Researcher: The target is an archaeal HTH arsR-type domain-containing protein: MEEETNLVKFFGDNPFVRILDSLIDNIGEDYSKKEIQELAGISKASLFSHWAKLEGLNLVKVTRVFGKTKLFTLNTKSQLIKDILKFEARMIEETIPKETISVKA

The starting binder is a nanobody, numbered sequentially along its chain: QVQLQESGGGLVQAGGSLRLSCAASGITIGGQPVAWYRQTPGKQRERIAIITRSGRLYYVDSVKGRFTISRDDAKNTMYLQMNSLIPEDTAVYYCNLKYISGADFQQFWGRGTQVTVSS

Folding the sequences together gives this model.
């Protein structure tokens, strides 16, 4: 496992990028804000300070509600998310040695 | 056509073990996230285990230490080893493939297999 993802390597290691990276790594799953905080390895204050931006850019959406707890997922229908996924795929292609690219399966 | 087929479910006494398998056809699972979910009547489907894009393993607290997700990409199959089963584990279990191709994202689901844990 790489210690840093391609997104962190390219955009830098900060709370916003860590949140986004964790949601992409767990694509198709939903989590509470507390779980997202833990996945991203950031403080509660950092999560709160960046959450409005995630919502305002439509990068996340609510999937389920349990009492007062909402679960969120990466919004894969967002054009921004689609473009980020394409960008990451291109970075993987550019950084994988050609002789090893065929070993995935 | 893409198909996911679960097997290995059934009735087991509390404290017992089961191994669920999910074979994929019409699509290759290698390099893609895979997960197991379960659903009890009257409740929403829960994710219980996942292998992520980067190969990290995550479990919900209720199964951590008892269940193990794994995959065999050569057999195009994912697994869920369930140990120390309790009656609360009774549910329909679903395998799930999260397929990423470029900017596109699709999910594929198995039909589900019943696991019943008797006390």
């Amino acid at each position: 496992m790489e210690e840093e993802t391609n997104l962190v390597k390219f955009f830098g290691d900060n709370p916003f990028v860590r949140i986004l990276d964790s949601l992409i790594d767990n694509i198709g799953e939903d989590y509470s804000k507390k779980e997202i905080q833990e996945l991203a390895g950031i403080s509660k204050a950092s999560l709160f300070s960046h959450w409005a931006k995630l919502e305002g850019l439509n990068l996340v959406k609510v999937t389920r509600v349990f009492g007062k707890t909402k679960l969120f997922t990466l919004n894969t229908k967002s054009q921004l998310i689609k473009d980020i996924l394409k960008f990451e795929a291109r970075m993987i292609e550019e950084t994988i040695p050609k002789e090893t690219i065929s070993v995935k399966a | 056509q893409v198909q996911l087929q679960e097997s290995g479910g059934g009735l087991v006494q509390a404290g017992g073990s089961l191994r669920l398998s999910c074979a994929a056809s019409g699509i290759t699972i290698g390099g893609q996230p895979v997960a197991w979910y379960r659903q009890t009547p009257g409740k929403q489907r829960e994710r219980i285990a996942i292998i992520t894009r980067s190969g990290r393993l995550y479990y919900v607290d209720s199964v951590k230490g008892r269940f193990t997700i794994s995959r065999d990409d050569a057999k195009n199959t994912m697994y869920l080893q369930m140990n120390s089963l309790i009656p609360e584990d009774t549910a329909v279990y679903y395998c799930n493939l999260k397929y990423i191709s470029g900017a596109d994202f699709q999910q594929f689901w198995g039909r589900g297999t019943q696991v019943t844990v008797s006390s």

Modeller: All structures and binding outcomes here are computed, not measured.

Researcher: In the binder's CDR2, Thr52 hydrogen-bonds to target Asp25 and Tyr58 rests on target Leu39, while Ile100 in CDR3 lies against target Ile27. Does T52S/Y58R/I100L weaken the predicted interaction?

Modeller: No, it is predicted to tighten, and this mutant becomes the template. Ser52 and Arg58 keep the old contacts, while Leu100 reaches target Leu85 as well as Ile27. That wider hydrophobic contact may help, though the three substitutions cannot be separated.

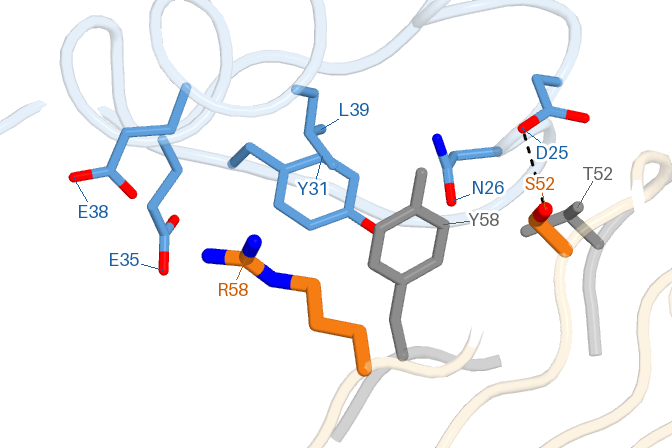
Y58R and T52S near target Asp25 and Leu39, with old side chains gray, new ones orange and target residues blue. Here and below, any dashes link polar atoms that lie close in one sampled model; only those that persist from model to model count as bonds in the text.

Researcher: Binder Ser54 hydrogen-bonds to target Asp25, Arg56 grazes target Leu39, and Gly102 skims target Leu85 and Ala89. Does S54E/R56V/G102S cost us any binding?

Modeller: Yes, the predicted loss is large. The pose shifts, and Glu54, without the Asp25 bonds, sits against target Ile92 and near Glu88. Val56 and Ser102 touch little. Adding negative charge and removing positive charge probably suits this acidic surface badly.

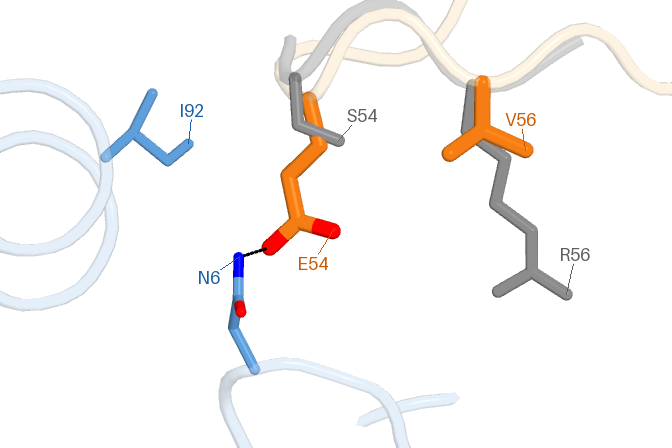
S54E and R56V with target Asn6 and Ile92, the old binder laid onto the new pose.

Researcher: Binder Ala35 brushes target Glu29, Lys98 forms a salt bridge with it, and Phe105 covers target Ile27, Gly28 and Thr76. True or false: A35V/K98G/F105W makes a weaker binder.

Modeller: True, it is predicted to be weaker. Val35 still only brushes Glu29, Trp105 misses Thr76, and Gly98 has no lasting contact. The missing salt bridge is a likely cause.

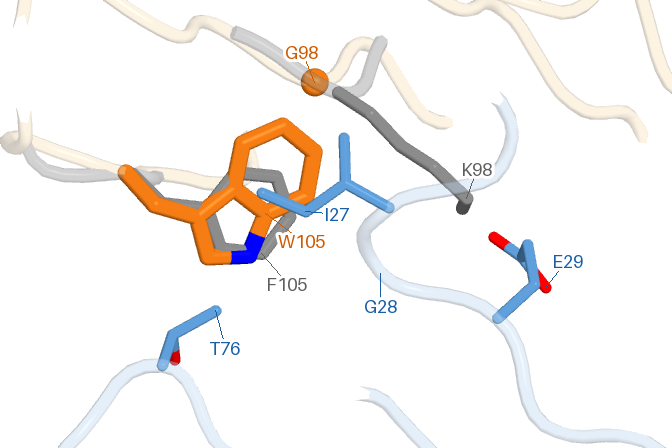
F105W and K98G with target Ile27, Gly28, Glu29 and Thr76.

Researcher: Binder Ser52 bonds to target Asp25, Lys98 pairs with target Glu29, and Gln107 just reaches target Gly28. Suppose S52K/K98R/Q107T were introduced. What would happen?

Modeller: Binding would probably weaken a great deal. No reliable pose emerges, so there are no new contacts to interpret. Lysine may be too long for position 52, but that is conjecture.

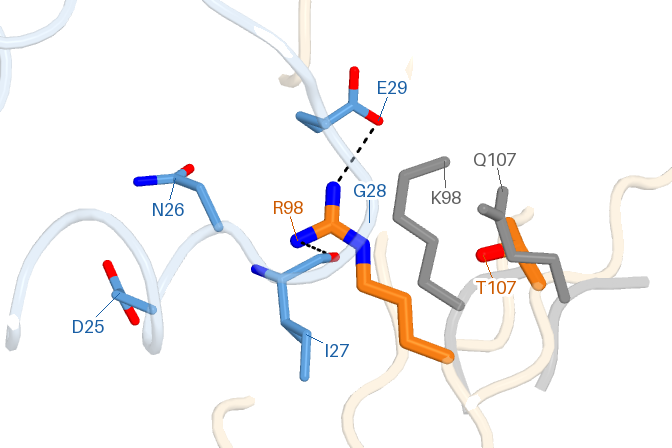
K98R and Q107T beside the target stretch from Asp25 to Glu29.

Researcher: Pro33, in the binder's CDR1, lightly touches target Asp25 and Ile27. Ser54 bonds to that Asp25, and Arg56 grazes target Leu39. True or false: relative to the template, P33R/S54H/R56N would favor binding.

Modeller: False; it is predicted to disfavor binding strongly. The complex again has no trustworthy pose. Giving up the serine's hydrogen bond could contribute, but no single substitution can be blamed.

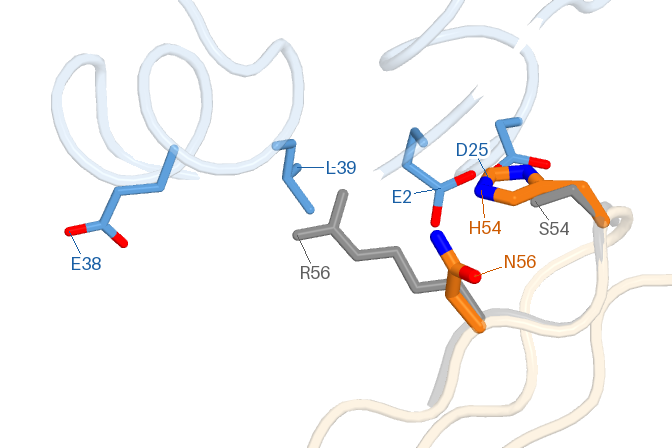
S54H and R56N laid onto the template's pose, near target Asp25, Glu38 and Leu39.

Researcher: Binder Pro33 skims target Asp25 and Ile27, and Asp104 has no stable partner. Does P33L/D104E weaken the interaction?

Modeller: Yes, in the prediction it does. Leu33 presses on target Asp25 and Glu104 pairs with target Lys82, but the pose shifts. Binder Arg47, in the framework, loses its salt bridge to target Glu29 and contacts with Asp30 and Tyr31, which may outweigh the gains.

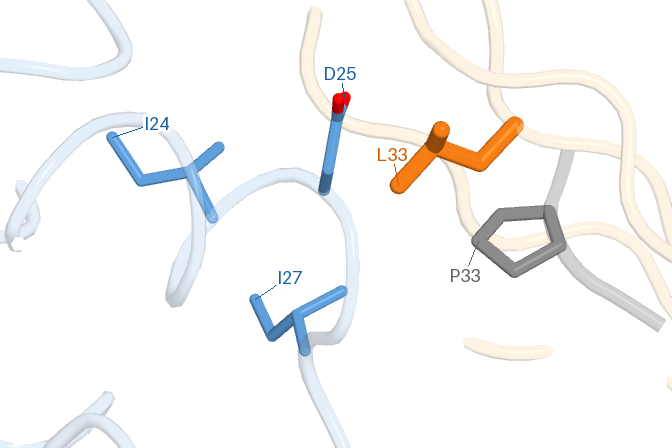
P33L with target Ile24, Asp25 and Ile27.

Researcher: Binder Ser52 and Arg53 both bond to target Asp25, Arg53 also pairs with target Glu88, and Ala103 lies against target Lys82 and Lys86. Does S52H/R53H/A103Q cost us anything?

Modeller: Yes, much of the predicted binding is lost. His52 still bonds to Asp25, but His53 moves to target Leu85 and only hydrogen-bonds to Glu88, while Gln103 makes little contact. The pose shifts, pulling binder Arg47 off target Glu29. Mostly neutral histidine seems a poor replacement for arginine here.

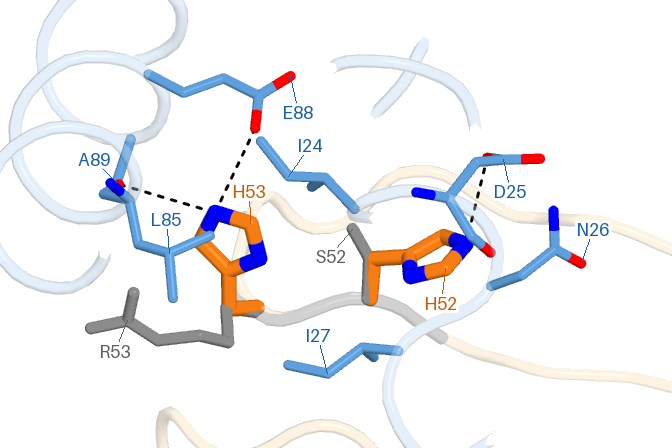
R53H and S52H with target Asp25, Leu85 and Glu88, the old binder laid onto the new pose.

Researcher: Binder Pro33 has only glancing contact with target Asp25 and Ile27, as does Gln107 with target Gly28. True or false: P33Y/Q107E makes a weaker binder.

Modeller: False, it is predicted to be stronger and becomes the template. Tyr33 lies against target Asn26 and Glu29 and hydrogen-bonds to the latter, while binder Arg58 gains a bond to Asn26. Glu107 has no steady partner, so better filling at position 33 is the likelier explanation.

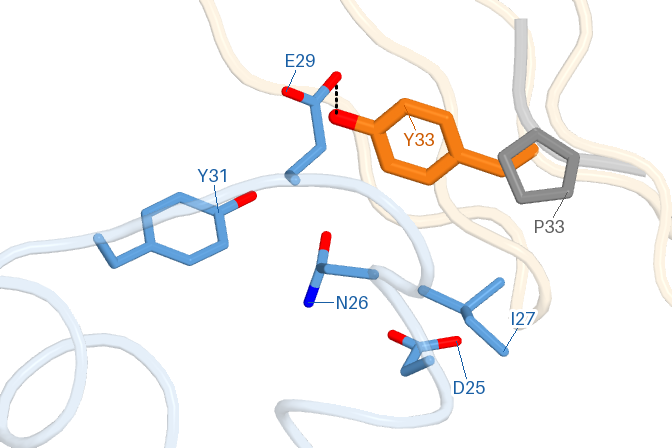
P33Y with target Asn26, Glu29 and Tyr31.

Researcher: Binder Arg58 now bonds to target Asn26 and Tyr31 and rests on Leu39. Arg56 grazes target Glu3, Asp25 and Leu39, and Gly102 skims target Leu85 and Ala89. What would happen with R56I/R58M/G102R?

Modeller: Binding would probably weaken sharply. Met58 keeps Leu39 but loses both hydrogen bonds, and Ile56 hardly touches the target. Arg102 gains a salt bridge to target Glu93, which apparently cannot make up for two arginines leaving CDR2.

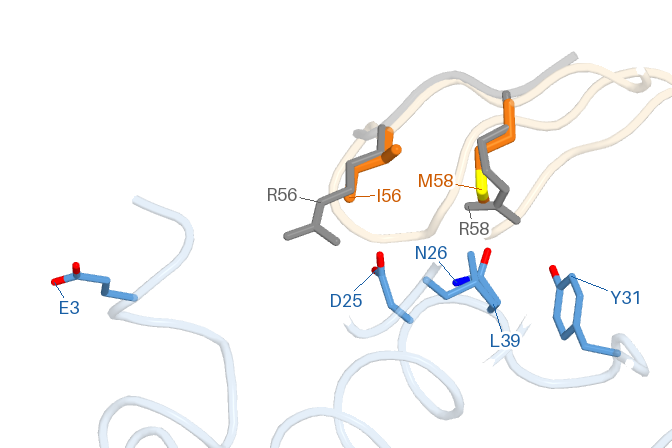
R58M and R56I with target Asp25, Asn26, Tyr31 and Leu39.

Researcher: Binder Asp104 and Gln106, in CDR3, have no steady target contact. True or false: D104E/Q106S would favor binding.

Modeller: False; predicted binding is about the same, and the template stays. Neither new side chain engages the target, which probably explains the tolerance.

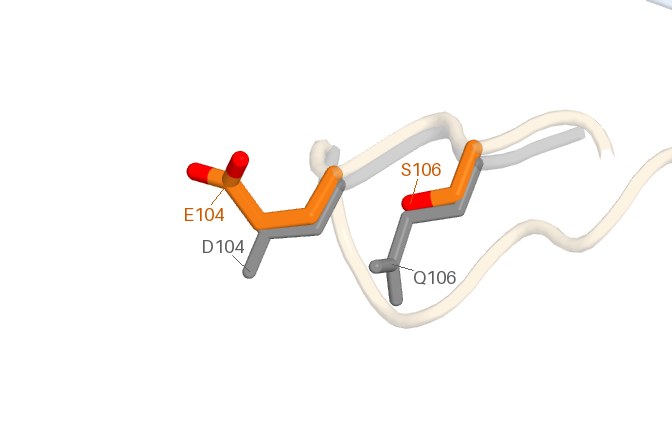
D104E and Q106S, with no target residue close enough to draw.

Researcher: Binder Tyr33 contacts target Asn26 and Glu29, Ser101 has no lasting partner, and Phe105 covers target Ile27 and Gly28. Does Y33L/S101V/F105L weaken the interaction?

Modeller: No, the modelled interaction tightens, making this the template. Leu33 keeps the packing without the hydrogen bond, Leu105 rests on Ile27, and Val101 stays free. Binder Arg58 loses its bonds to target Asn26 and Tyr31, but Arg47 gains a salt bridge and hydrogen bond with target Asp30, and Ile50 meets Glu29. The smaller side chains may let the framework settle closer. Leu33 fared worse in P33L/D104E, so its surroundings seem to matter.

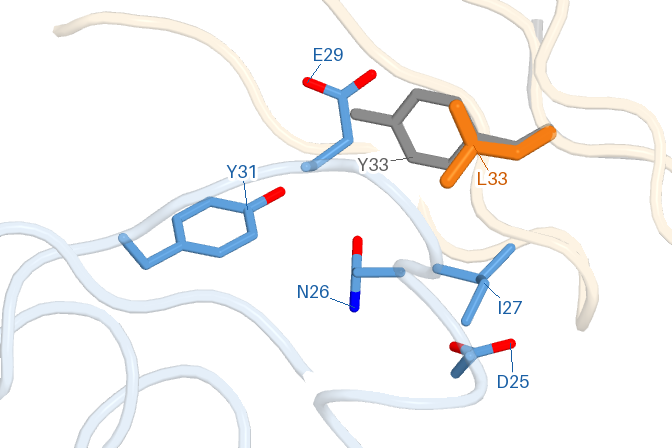
Y33L with target Asn26, Ile27 and Glu29.

Researcher: Binder Ser52 and Ser54 both hydrogen-bond to target Asp25, and Ala103 nestles against target Lys82, Leu85 and Lys86. Does S52R/S54K/A103M cost us binding?

Modeller: Yes, binding is predicted to drop. Lys54 pairs with target Asp21, but both side-chain hydrogen bonds to Asp25 disappear. Arg52 merely leans on target Asp25 and Asn26, and Met103 keeps only Lys82. Short hydroxyl side chains seem to suit Asp25 better than long positive ones.

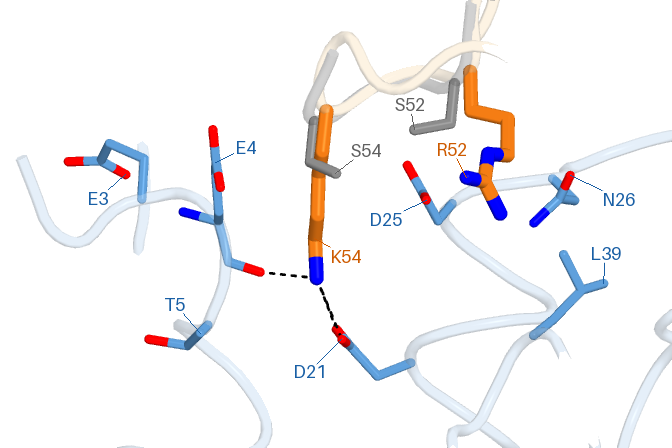
S54K and S52R with target Asp21, Asp25 and Asn26.

Researcher: Binder Leu33 lies against target Asn26 and Glu29, and Gly102 skims target Leu85 and Ala89. True or false: L33H/G102F makes a weaker binder.

Modeller: True, it is expected to be weaker. His33 keeps the same partners and Phe102 adds packing on target Lys86 and Ala89, though binder Arg53 slips off target Ile27. These contacts offer no clear explanation.

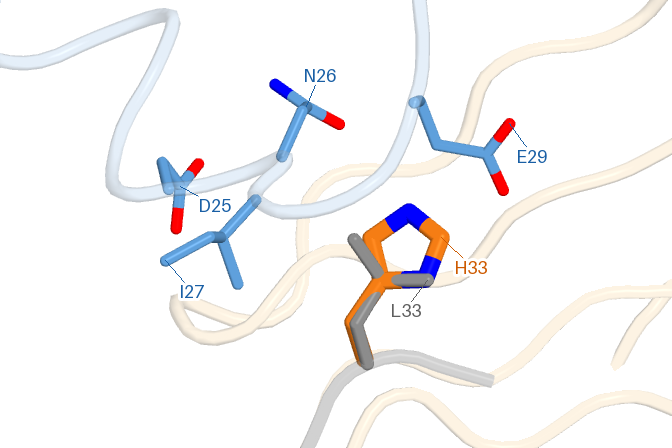
L33H with target Asn26, Ile27 and Glu29.

Researcher: Binder Leu33 touches target Asn26 and Glu29, and Leu105 touches target Ile27. Suppose L33Y/L105F restored the aromatic rings. What would happen?

Modeller: Binding would probably weaken. Tyr33 regains its bond to Glu29 and Phe105 reaches target Gly28, but binder Arg47 again lets go of target Asp30, and Ile50 of Glu29. Val101 is still present, so the template's advantage seems to come from one or both leucines.

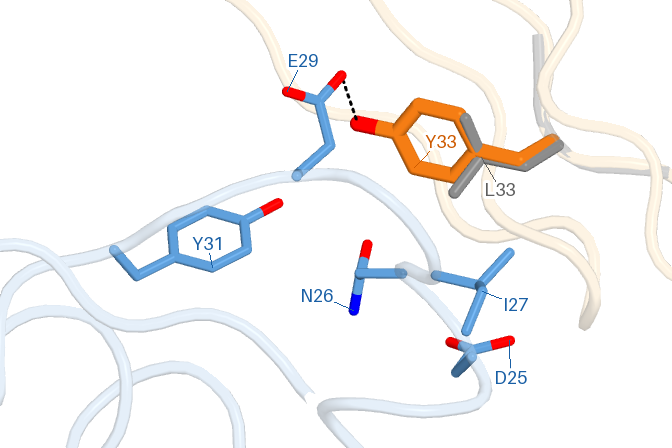
L33Y with target Asn26, Glu29 and Tyr31.

Researcher: Binder Arg53 bonds to target Ile24 and Asp25, lies on Ile27 and pairs with Glu88. Gly102 skims target Leu85 and Ala89. True or false: R53E/G102A would favor binding.

Modeller: False; it is predicted to disfavor binding heavily. Glu53 keeps its backbone bonds to Asp25, but loses Ile24 and the Glu88 salt bridge and puts a negative charge beside Asp25. Ala102 touches as lightly as glycine, so the charge reversal is the likely cause.

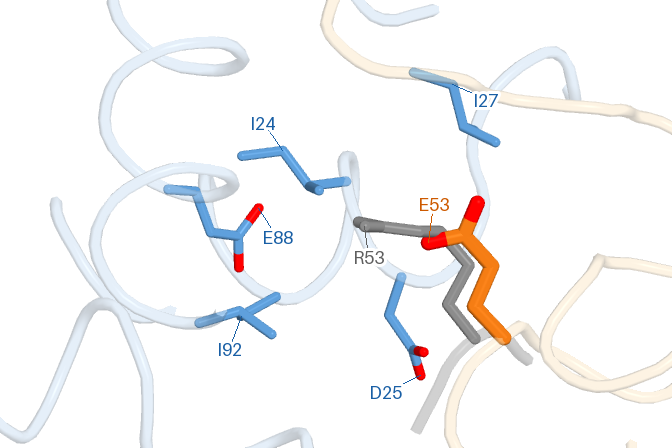
R53E with target Ile24, Asp25, Ile27 and Glu88.

Researcher: Binder Arg53 links target Asp25 and Glu88, Ser54 bonds to that Asp25, and Gly102 just reaches target Leu85 and Ala89. Does R53H/S54K/G102N weaken the interaction?

Modeller: Yes, the predicted interaction weakens. His53 keeps its backbone bonds to Asp25 but gives up Glu88, and Asn102 has no steady contact. Lys54 takes over the Glu88 salt bridge, perhaps softening the loss, but lacks the serine's side-chain bond to Asp25.

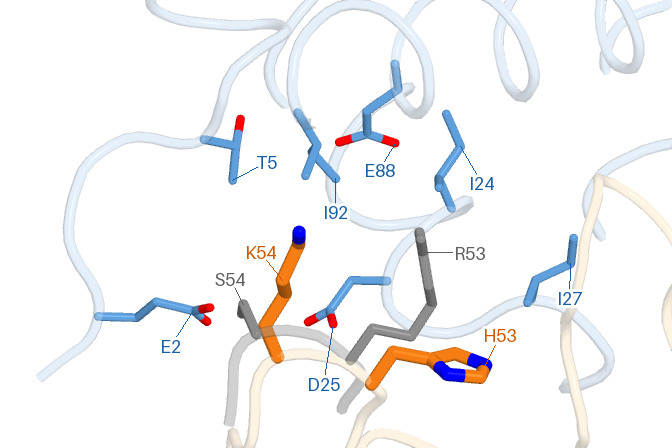
R53H and S54K with target Thr5, Asp25 and Glu88.

Researcher: Binder Arg56 hovers by target Glu2, Glu4, Asp25 and Leu39, while Lys98 rests on target Gly28 and pairs with Glu29. Does R56Y/K98S cost us anything?

Modeller: Yes, the computed loss of binding is large. Tyr56 finds no lasting partner, and Ser98 only brushes the target's loop, with no salt bridge. Both remove positive charge from beside acidic residues, which probably explains it.

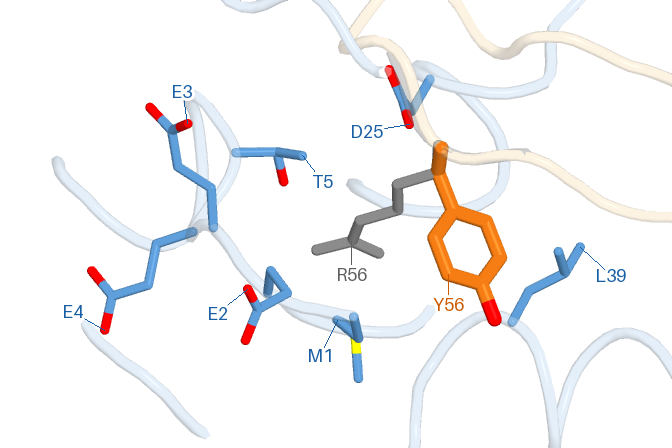
R56Y with target Glu2, Glu4, Asp25 and Leu39.

Researcher: Binder Thr28 in CDR1 and Val101 in CDR3 make no steady target contact. True or false: T28S/V101R makes a weaker binder.

Modeller: False; predicted binding barely shifts, and the template stays. Ser28 and Arg101 also stay clear of the target, so added positive charge seems to do little without a partner.

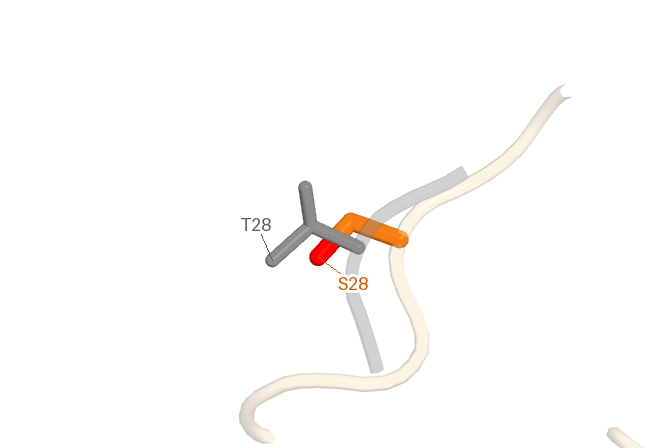
T28S, with no target residue close enough to draw.

Researcher: Which design is best overall?

Modeller: The template carrying P33L/T52S/Y58R/I100L/S101V/F105L/Q107E. It has a confidently modelled interface and is predicted to bind far better than the start.

Its sequence is: QVQLQESGGGLVQAGGSLRLSCAASGITIGGQLVAWYRQTPGKQRERIAIISRSGRLRYVDSVKGRFTISRDDAKNTMYLQMNSLIPEDTAVYYCNLKYLVGADLQEFWGRGTQVTVSS

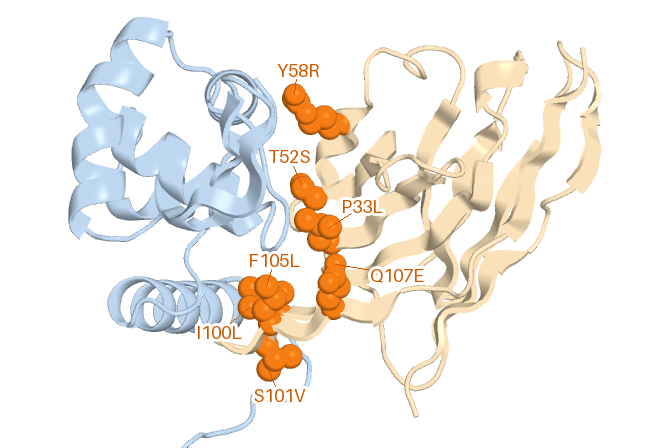
The whole final complex, target pale blue and binder pale orange, with side chains that differ from the start as orange spheres.

Researcher: What does this target want from a binder?

Modeller: The predictions favor positive charges and small hydrogen-bond donors around the target's acidic stretch from Asp25 to Asp30. Binder Ser52 and Ser54 hold Asp25, while Arg53 adds backbone bonds and reaches target Glu88. Binder Tyr37, Arg47 and Lys98 converge on target Glu29, with Arg47 also pairing with Asp30. Binder Arg58 meets target Glu38 and Leu39, and Arg56 seems worth keeping despite its light contact.

They also favor moderate hydrophobic side chains: binder Leu100 and Leu105 on target Ile27, Leu33 against target Asn26 and Glu29, and a small Ala103 against the helix bearing target Lys82 and Leu85. Binder positions 28, 101, 104 and 106 look tolerant.

They disfavor acidic residues at binder positions 53 and 54, bulk at 52 and 54, loss of the charge at 98, and new contacts that displace Arg47. Since the substitutions came in groups, each single-position preference remains an inference.